# Fitting a nanobody to a bacterial TIR domain

A tryptophan sits on a helix of the target, a bacterial TIR domain-containing protein, amid nonpolar side chains bordered by charged ones. Which nanobody side chains suit such a surface? All structures here are computed, and whether a mutation helps or harms binding is a prediction that no experiment has checked.

Target sequence: MKVFISHAEADEELAKRIADTLQNAGLEVWDHRREILPGDNWADKVAQALRESNAMVVLLTPAALHSSWVRREIEYALGQKTYSKRLIPVLVGPPEEISEDDVPWILRYLNMIRLTKPEQKKNLKEITEALLAVAEA

Starting nanobody: QLQLVESGGGLVQAGGSMRLSCAASGSTDDYNMGWHRQAPGKQRELVAAIARNYTIDDDSVKGRFTISRDNTKNTVYLQMNSLKVEDTAVYYCARGPLFEVDNAFYWGQGTQVTVSS

Backbone model:
């Protein structure tokens, strides 16, 4: 199982911490910082990463909900059988900062994870557990 | 204007099977298509949904109902197996956008499914 983390540019530091947590748990994660070299076409490398991955974690922040790039990445995962049942939406922050009512209907029907305090390392383990559970199903 | 026409409902004995169809007057491929049901005195609830190749079913019908789509006919199906009396309801086809939060679904007129013991 190879994991792609879809996120807005503003959420890159959180995405890095999540990627590190997943990698430390033995999951393979695509990391643009290691995979994209000077001179590479960014869009082509992301497209390749999406084709090579078969699970997606989506960081749902206000920035991500307004990102056309995040939306296109989710649409890709929805269209590929290789992502079957392996799309994990993560609401970042408490309900007063980001509401489930702000999330597109199709994602709300999936079992979303709420990451209330993303700065606390213990809270990132829930994402790892969800990915391991869908890998075994 | 979009039209959604449900068919295939009727009377069936418990343990039986039935297939519902939803014919759309336009494309369904780039949309969230779903089957919802409303039992007497109850609120309408999602039964199953399909978004591109990703399918979802409600826990109340887990493993018994299968949603599918034929893009060449702009038709969405609900295969219902191992029917129970509590599955008795009016079944509605719905179309919504993939990523809108507050858009209203377009609804069909509904088809009655009655499961007798």
């Amino acid at each position: 199982m190879k994991v792609f983390i879809s996120h807005a540019e503003a959420d890159e530091e959180l995405a890095k911490r999540i990627a590190d947590t997943l990698q430390n748990a033995g999951l393979e994660v695509w990391d643009h910082r290691r995979e994209i070299l000077p001179g590479d076409n960014w869009a082509d490398k992301v497209a390749q990463a999406l084709r090579e991955s078969n699970a997606m974690v989506v960081l749902l922040t206000p920035a991500a909900l307004h990102s056309s790039w995040v939306r296109r990445e989710i649409e890709y995962a929805l269209g590929q059988k290789t992502y079957s049942k392996r799309l994990i939406p993560v609401l970042v922050g408490p309900p007063e900062e980001i509401s489930e009512d702000d999330v597109p209907w199709i994602l709300r029907y999936l079992n979303m994870i709420r990451l209330t305090k993303p700065e606390q390392k213990k809270n990132l383990k829930e994402i790892t557990e969800a990915l391991l559970a869908v890998a075994e199903a | 204007q979009l039209q959604l026409v449900e068919s295939g409902g009727g009377l069936v004995q418990a343990g039986g099977s039935m297939r519902l169809s939803c014919a759309a007057s336009g494309s369904t491929d780039d949309y969230n298509m779903g089957w919802h049901r409303q039992a007497p005195g109850k609120q309408r609830e999602l039964v199953a949904a399909i978004a591109r190749n990703y399918t979802i079913d409600d826990d109340s019908v887990k493993g018994r109902f299968t949603i599918s789509r034929d893009n060449t006919k702009n038709t969405v199906y609900l295969q219902m197996n191992s029917l129970k009396v509590e599955d008795t309801a009016v079944y509605y086809c719905a179309r919504g956008p993939l990523f809108e939060v507050d858009n209203a679904f377009y609804w069909g007129q509904g088809t009655q499914v009655t499961v007798s013991s």

Numbering runs sequentially along each chain, without an antibody scheme. At the start, the binder's CDR2 loop lies against target Leu78, Ile106, Leu110 and their neighbours, while CDR3 reaches the helix around target Ile74 and the stretch leading to Trp105. Each step mutates the running best nanobody.

## Arg52→Leu, Leu98→Ile, Val101→Thr

In CDR2, Arg52 rests on target Leu78 and Gly79. In CDR3, Leu98 grazes target Pro104 and Ile106, and Val101 covers target Asp102 through Pro104. What happens with leucine, isoleucine and threonine in their places?

Predicted binding improves, and this becomes the running best. Leu52 adds target Glu75, while Ile98 and Thr101 make backbone hydrogen bonds to target Trp105 and Arg108, respectively. These bonds may outweigh some lost CDR2 packing, though no single mutation can take the credit.

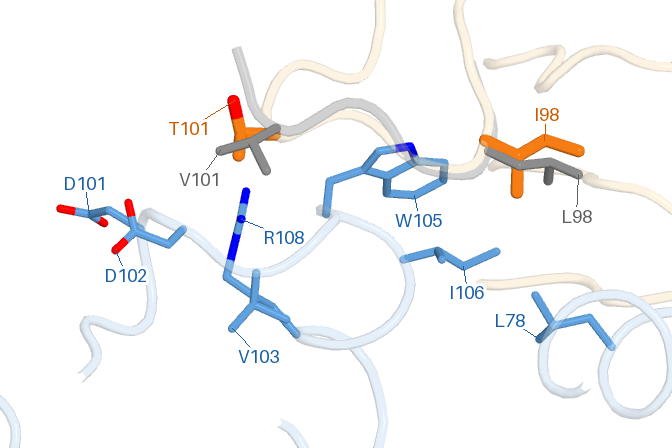
Val101→Thr and Leu98→Ile near target Trp105 and Arg108, with old side chains gray, new ones orange and target residues blue. Each close-up shows one of several predicted models, with close polar atoms joined by dashes; the text goes by what most predictions agree on, which may be fewer bonds.

## Leu52→Ile, Ile56→Val, Thr101→Tyr

Binder Leu52 touches target Glu75, Leu78 and Gly79; Ile56 meets target Trp105, Ile106 and Tyr109; and Thr101 contacts target Asp102 and Arg108. How do two conservative CDR2 swaps and a CDR3 tyrosine fare?

The variant ranks far worse and cannot be placed reliably on the target. Valine may leave a gap, or tyrosine may crowd its neighbours, but both are guesses.

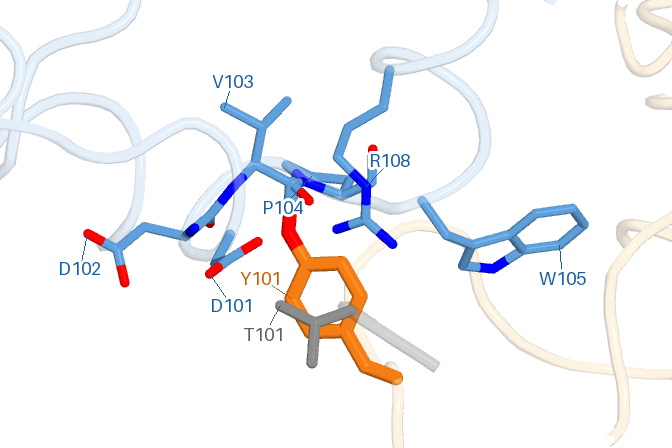
Thr101→Tyr beside target Asp102, Trp105 and Arg108.

## Asn32→Tyr, Leu52→His, Phe99→Glu

Asn32 in CDR1 leans on target Trp105, Leu52 sits by target Leu78, and Phe99 in CDR3 spans target Arg71, Ile74, Glu75, Leu78 and Pro104. What if they become tyrosine, histidine and glutamate?

Predicted binding is sharply reduced, and no dependable arrangement emerges. Although glutamate could pair with target Arg71, it probably suits the nonpolar Ile74 and acidic Glu75 poorly.

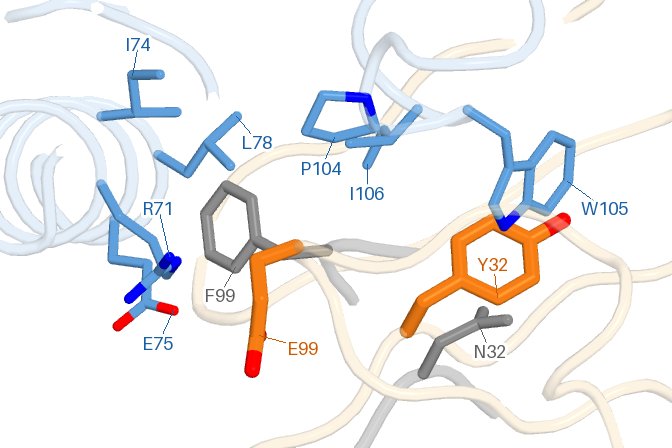
Phe99→Glu and Asn32→Tyr with target Arg71, Ile74, Glu75 and Trp105.

## Ala51→Val, Asn53→Ala, Tyr54→Phe

Within CDR2, Ala51 only brushes target Leu78 and Ile106, Asn53 hydrogen-bonds to the backbone of target Gly79, and Tyr54 touches target Leu78 and Leu110. What does a less polar loop do here?

The modelled interaction gets much stronger, and all three mutations carry forward. Val51 presses against target Trp105 and Ile106. Ala53 bonds backbone to backbone with target Leu78 and lies along Gly79 through Lys81. Phe54 nestles among target Ala77, Leu78, Tyr83, Ser84, Leu87 and Leu110. Plausibly, valine fills spare room while shedding an amide and a hydroxyl lets the loop settle against this largely nonpolar patch.

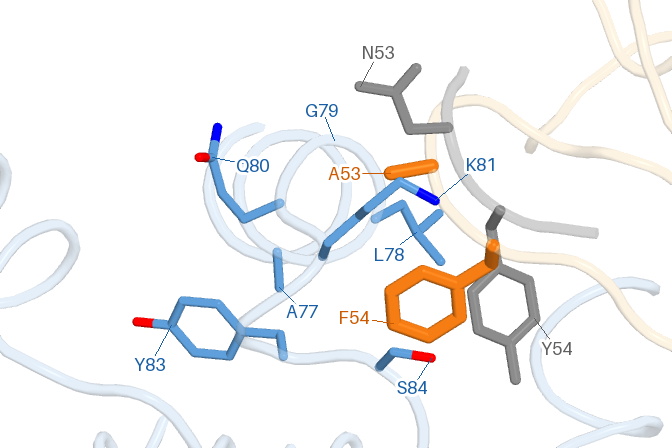
Tyr54→Phe and Asn53→Ala with target Leu78, Gly79, Lys81 and Tyr83.

## Leu52→Asp, Phe54→Ile, Ile56→Val

Binder Leu52 now covers target Leu78 and Gly79, Phe54 occupies the leucine-rich patch, and Ile56 meets target Trp105, Ile106 and Tyr109. How does CDR2 respond to an aspartate and two smaller nonpolar side chains?

It is predicted to bind far more weakly, with its position left uncertain. Placing a charge against target Leu78 could be costly, especially as nearby packing shrinks.

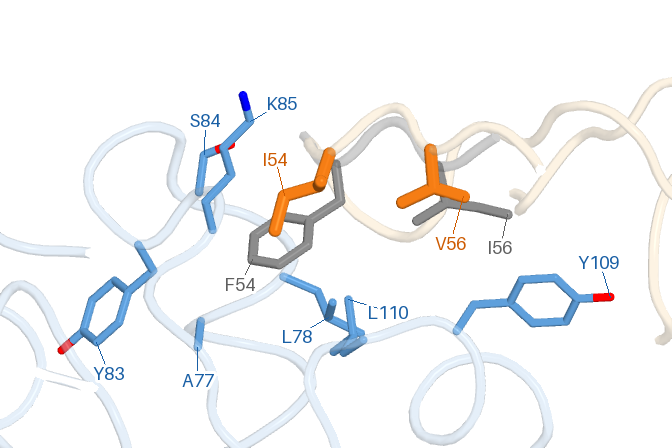
Phe54→Ile and Ile56→Val near target Leu78, Tyr109 and Leu110.

## Phe54→Leu, Glu100→Asp, Asp102→Pro

Binder Phe54 sits among the target's leucines. In CDR3, Glu100 shares a backbone hydrogen bond with target Trp105, which the binder's own Asp102 just skims. What follows from leucine, a shorter acid and proline?

The modelled interface deteriorates badly, leaving no trustworthy contacts to inspect. Proline restricts the backbone and might bend CDR3 away from the tryptophan, but its effect is not isolated.

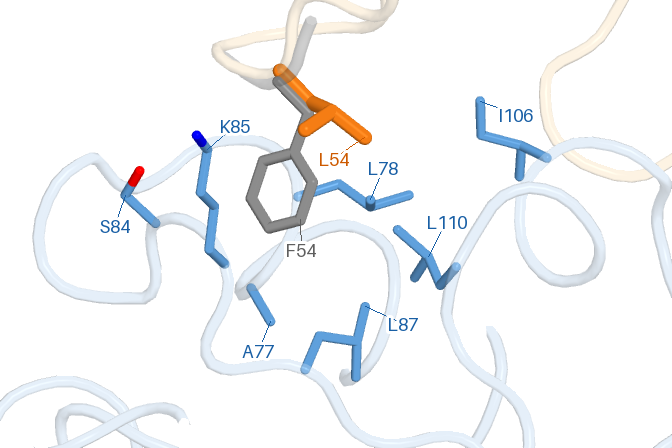
Phe54→Leu among target Leu78, Leu87 and Leu110.

## Asn32→Phe, Pro97→Trp, Glu100→Val

All three binder positions meet target Trp105, Asn32 by packing and Pro97 and Glu100 through backbone hydrogen bonds. Does the tryptophan favor more hydrophobic company?

This design ranks far worse. The new residues keep those contacts and binder Phe105 joins in, but binder Leu46 and Asn103 leave the tryptophan, and Thr101 loses its bond to target Arg108. The added bulk may have displaced neighbouring parts of the interface.

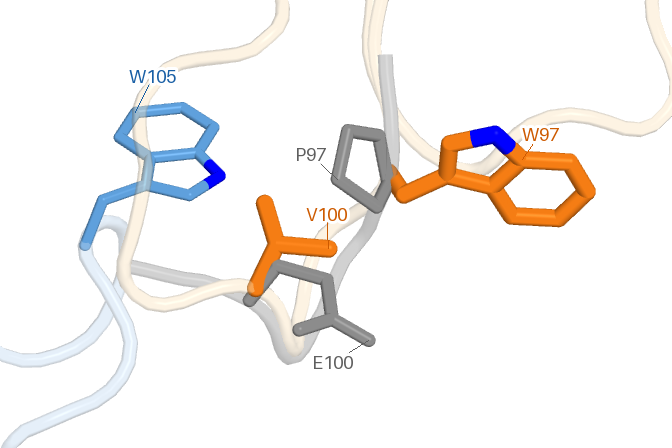
Glu100→Val and Pro97→Trp around target Trp105.

## Ile56→Trp, Phe99→Glu, Glu100→Met

Binder Ile56 contacts target Trp105, Ile106 and Tyr109, Phe99 lies along the target's Ile74 helix, and Glu100 bonds to the backbone of target Trp105. What if CDR2 gains a large ring while the CDR3 acid moves back one position?

The modelled interaction gets much weaker, and no clear binding geometry remains. Tryptophan may be too large for its slot, and glutamate again removes a ring from the helix face.

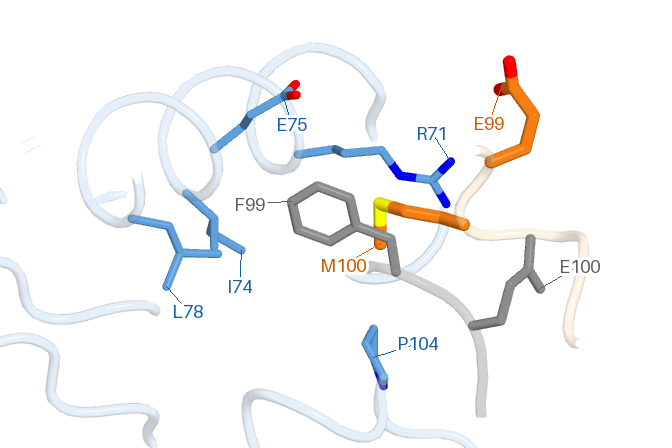
Glu100→Met and Phe99→Glu near target Arg71, Ile74 and Glu75.

## Phe54→Ala, Pro97→Glu, Glu100→Ser

Binder Phe54 covers the leucine-rich patch, while Pro97 and Glu100 hold target Trp105 through backbone bonds. Can alanine, glutamate and serine take over?

Predicted binding is greatly reduced. Ala54 reaches only target Leu78. Ser100 keeps its backbone bond, but Glu97 makes no lasting contact, and target Trp105 loses both its bond to binder Ile98 and its packing with Val51. Loosening both loops together may be the cause.

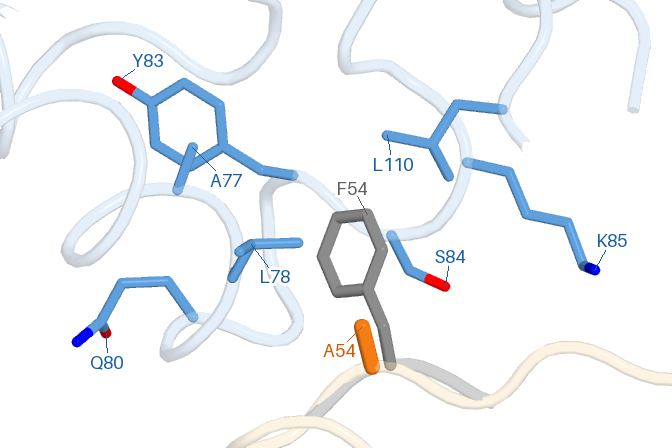
Phe54→Ala facing target Leu78, Tyr83 and Leu110.

## Gly96→Ala, Glu100→Ser, Asn103→Asp

In CDR3, Gly96 has no stable target contact, while Glu100 bonds to target Trp105 and Asn103 rests against it. What comes of adding a methyl group, removing one acid and introducing another?

The modelled interface improves, making this the running best. Ala96 lightly touches target Trp105, Ser100 preserves the backbone bond, and Asp103 stays on the tryptophan while adding a hydrogen bond to target Tyr109. Binder Asn32 loses its contact. A carboxylate is a good acceptor for a tyrosine hydroxyl, which could explain part of the shared gain.

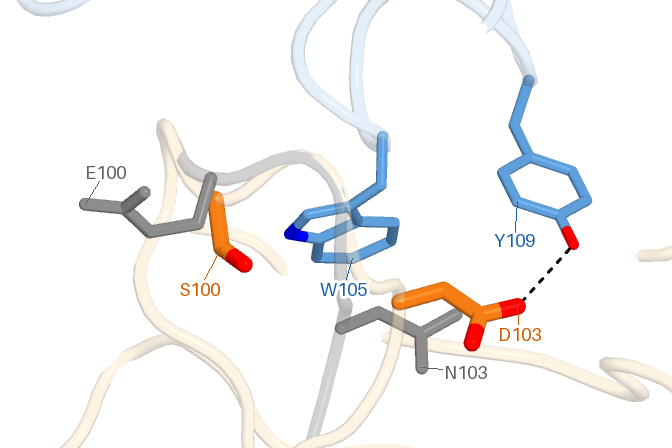
Asn103→Asp and Glu100→Ser with target Trp105 and Tyr109.

## Phe54→Leu, Ile56→Val, Asp102→Pro

Binder Phe54 still meets the target's leucines, Ile56 touches target Ile106 and Tyr109, and binder Asp102 grazes target Trp105. How do leucine, valine and proline behave alongside the revised CDR3?

They rank far worse, with no convincing placement. Each has appeared in an earlier setback, always with other mutations, so thinner CDR2 packing and a constrained CDR3 both remain possible reasons.

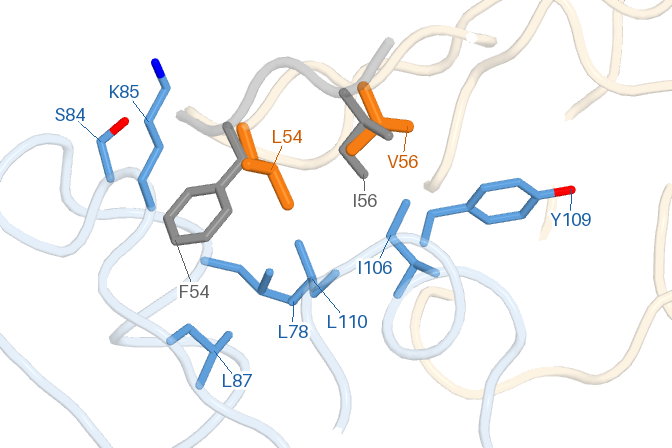
Phe54→Leu and Ile56→Val with target Leu78, Ile106, Tyr109 and Leu110.

## Asp30→Gly, Pro97→Glu, Asp102→Ser

Asp30 in CDR1 has no regular partner, Pro97 makes a backbone bond to target Trp105, and binder Asp102 hardly reaches that residue. Does rearranging the charges here matter?

Predicted binding is essentially unchanged, so the running best stays. Gly30 and Ser102 remain peripheral, and Glu97 loses the bond. Binder Asn32 returns to the tryptophan as Val51 leaves it, so small gains and losses may cancel.

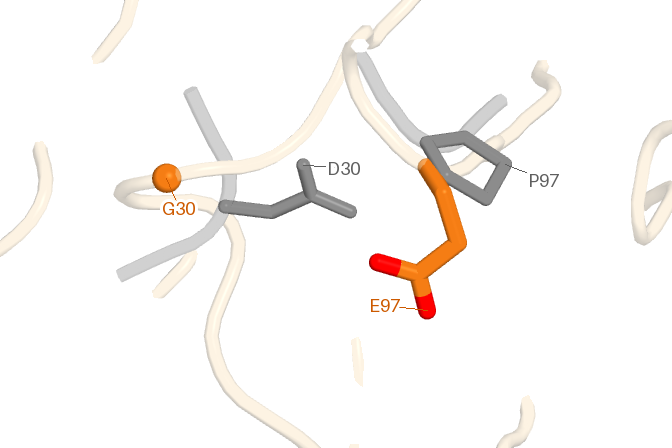
Pro97→Glu and Asp30→Gly, with no target residue close enough to draw.

## Phe54→Tyr, Pro97→Tyr, Phe99→Met

Binder Phe54 fills the leucine-rich patch, Pro97 bonds to target Trp105, and Phe99 covers target Arg71, Ile74, Glu75 and Pro104. What do two tyrosines and a methionine bring?

The variant is predicted to bind much more weakly. Tyr54 hydrogen-bonds to the backbone of target Tyr83 but packs only against Leu78 and Leu110, and binder Ala53 loses target Gln80 and Lys81. Tyr97 merely brushes the tryptophan, while Met99 keeps the same partners. The new hydrogen bond apparently cannot offset the losses.

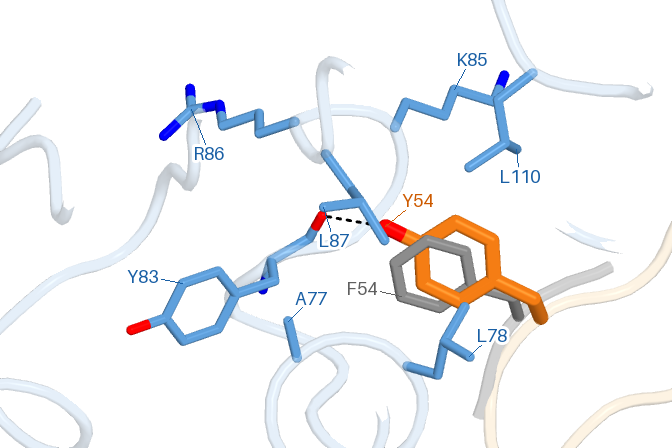
Phe54→Tyr beside target Leu78, Tyr83 and Leu110.

## Asp29→Ile, Pro97→Glu, Asp102→Ser

Asp29 in CDR1 lacks a persistent contact, whereas Pro97 bonds to target Trp105 and binder Asp102 skims it. What happens when isoleucine accompanies the glutamate and serine pair?

The design ranks about the same and is not kept. Ile29 finds no steady partner, Ser102 stays marginal, and Glu97 retains the backbone bond this time, suggesting that the bond does not require proline.

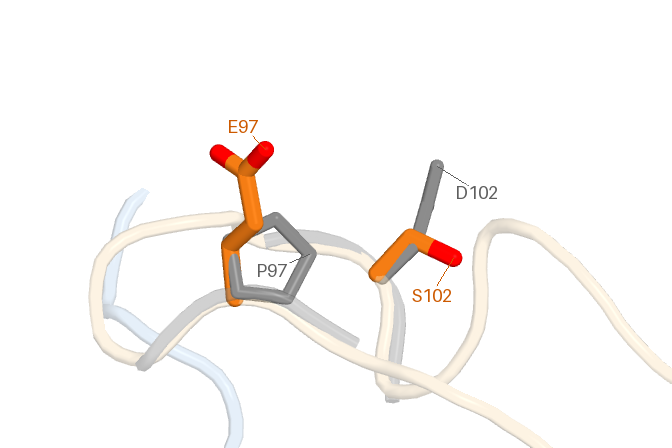
Pro97→Glu and Asp102→Ser, with no target residue within drawing range.

## Asn32→Gly, Phe54→Ala, Pro97→Asp

Binder Asn32 currently has no firm contact, Phe54 spreads across the leucine-rich patch, and Pro97 bonds to target Trp105. What is the effect of trimming the first two and making the third acidic?

Predicted binding holds roughly level, and the running best stands. Gly32 grazes the tryptophan and Asp97 keeps the bond. Ala54 touches only target Leu78, with a backbone hydrogen bond, and Ala53 loses target Gln80 and Lys81. The contacts do not explain why so much lost packing is tolerated, although CDR3 keeps bonds that the earlier Ala54 variant lost.

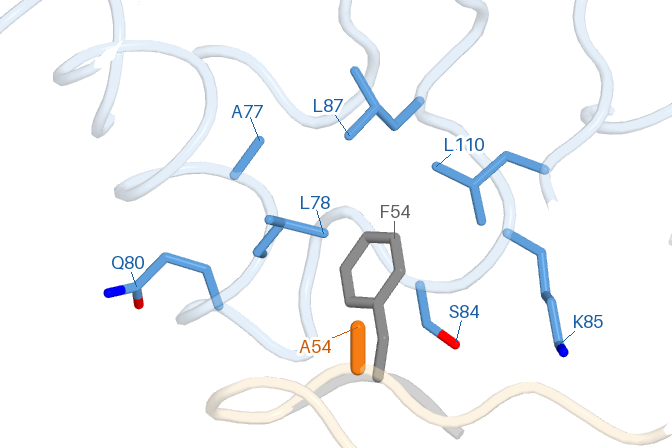
Phe54→Ala with target Leu78, Leu87 and Leu110.

## Ala53→Asp, Phe99→Val, Asp102→Glu

Binder Ala53 follows target Leu78 through Lys81, Phe99 bridges the target's Ile74 helix and Pro104, and binder Asp102 brushes target Trp105. How do an acid near the lysine, a valine and a longer acid fare?

The modelled interaction gets far weaker, and the complex has no reliable structure. Aspartate may fit poorly against the target backbone, and valine may be too short to replace the ring.

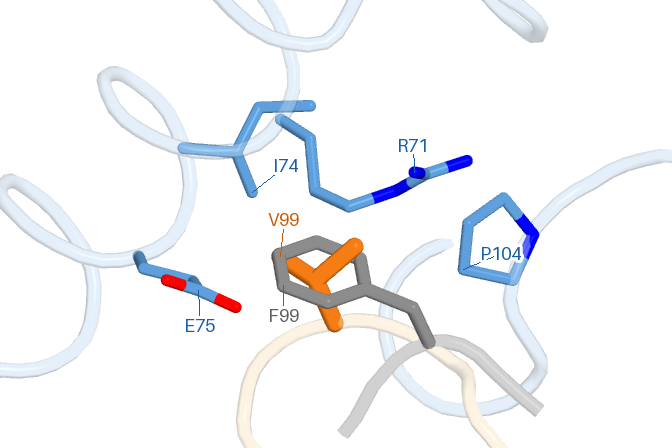
Phe99→Val facing target Arg71, Ile74, Glu75 and Pro104.

## What this target wants from a binder

The best design ranks far better than the start and has a confidently predicted interface. It carries Ala51→Val, Arg52→Leu, Asn53→Ala, Tyr54→Phe, Gly96→Ala, Leu98→Ile, Glu100→Ser, Val101→Thr and Asn103→Asp.

Final nanobody: QLQLVESGGGLVQAGGSMRLSCAASGSTDDYNMGWHRQAPGKQRELVAAIVLAFTIDDDSVKGRFTISRDNTKNTVYLQMNSLKVEDTAVYYCARAPIFSTDDAFYWGQGTQVTVSS

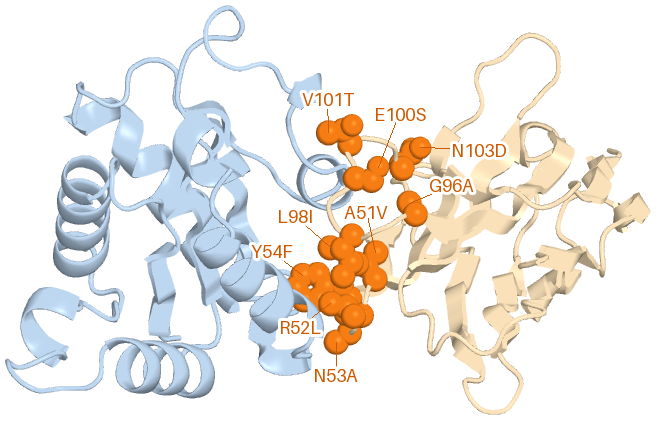
The final complex, with the target pale blue, the binder pale orange and side chains that differ from the start as orange spheres.

The predictions favor a nonpolar CDR2: Val51 and Ile56 against target Ile106, Leu52 and a small Ala53 along target Leu78 and Gly79, and Phe54 among the target's leucines. That ring is not indispensable, since alanine is tolerated there in one combination.

In CDR3, they favor an aromatic Phe99 between target Ile74 and Pro104, backbone hydrogen bonds from positions 97, 98 and 100 to target Trp105 and from Thr101 to target Arg108, and an acceptor such as Asp103 for target Tyr109. Binder positions 29, 30, 97 and 102 accept some variation.

The predictions argue against replacing binder Phe99 or Ile56, putting aspartate at 52 or 53, placing bulky aromatics at 32 or 97, or introducing proline at 102. Each appears only alongside other mutations, so these warnings describe patterns and do not establish individual causes.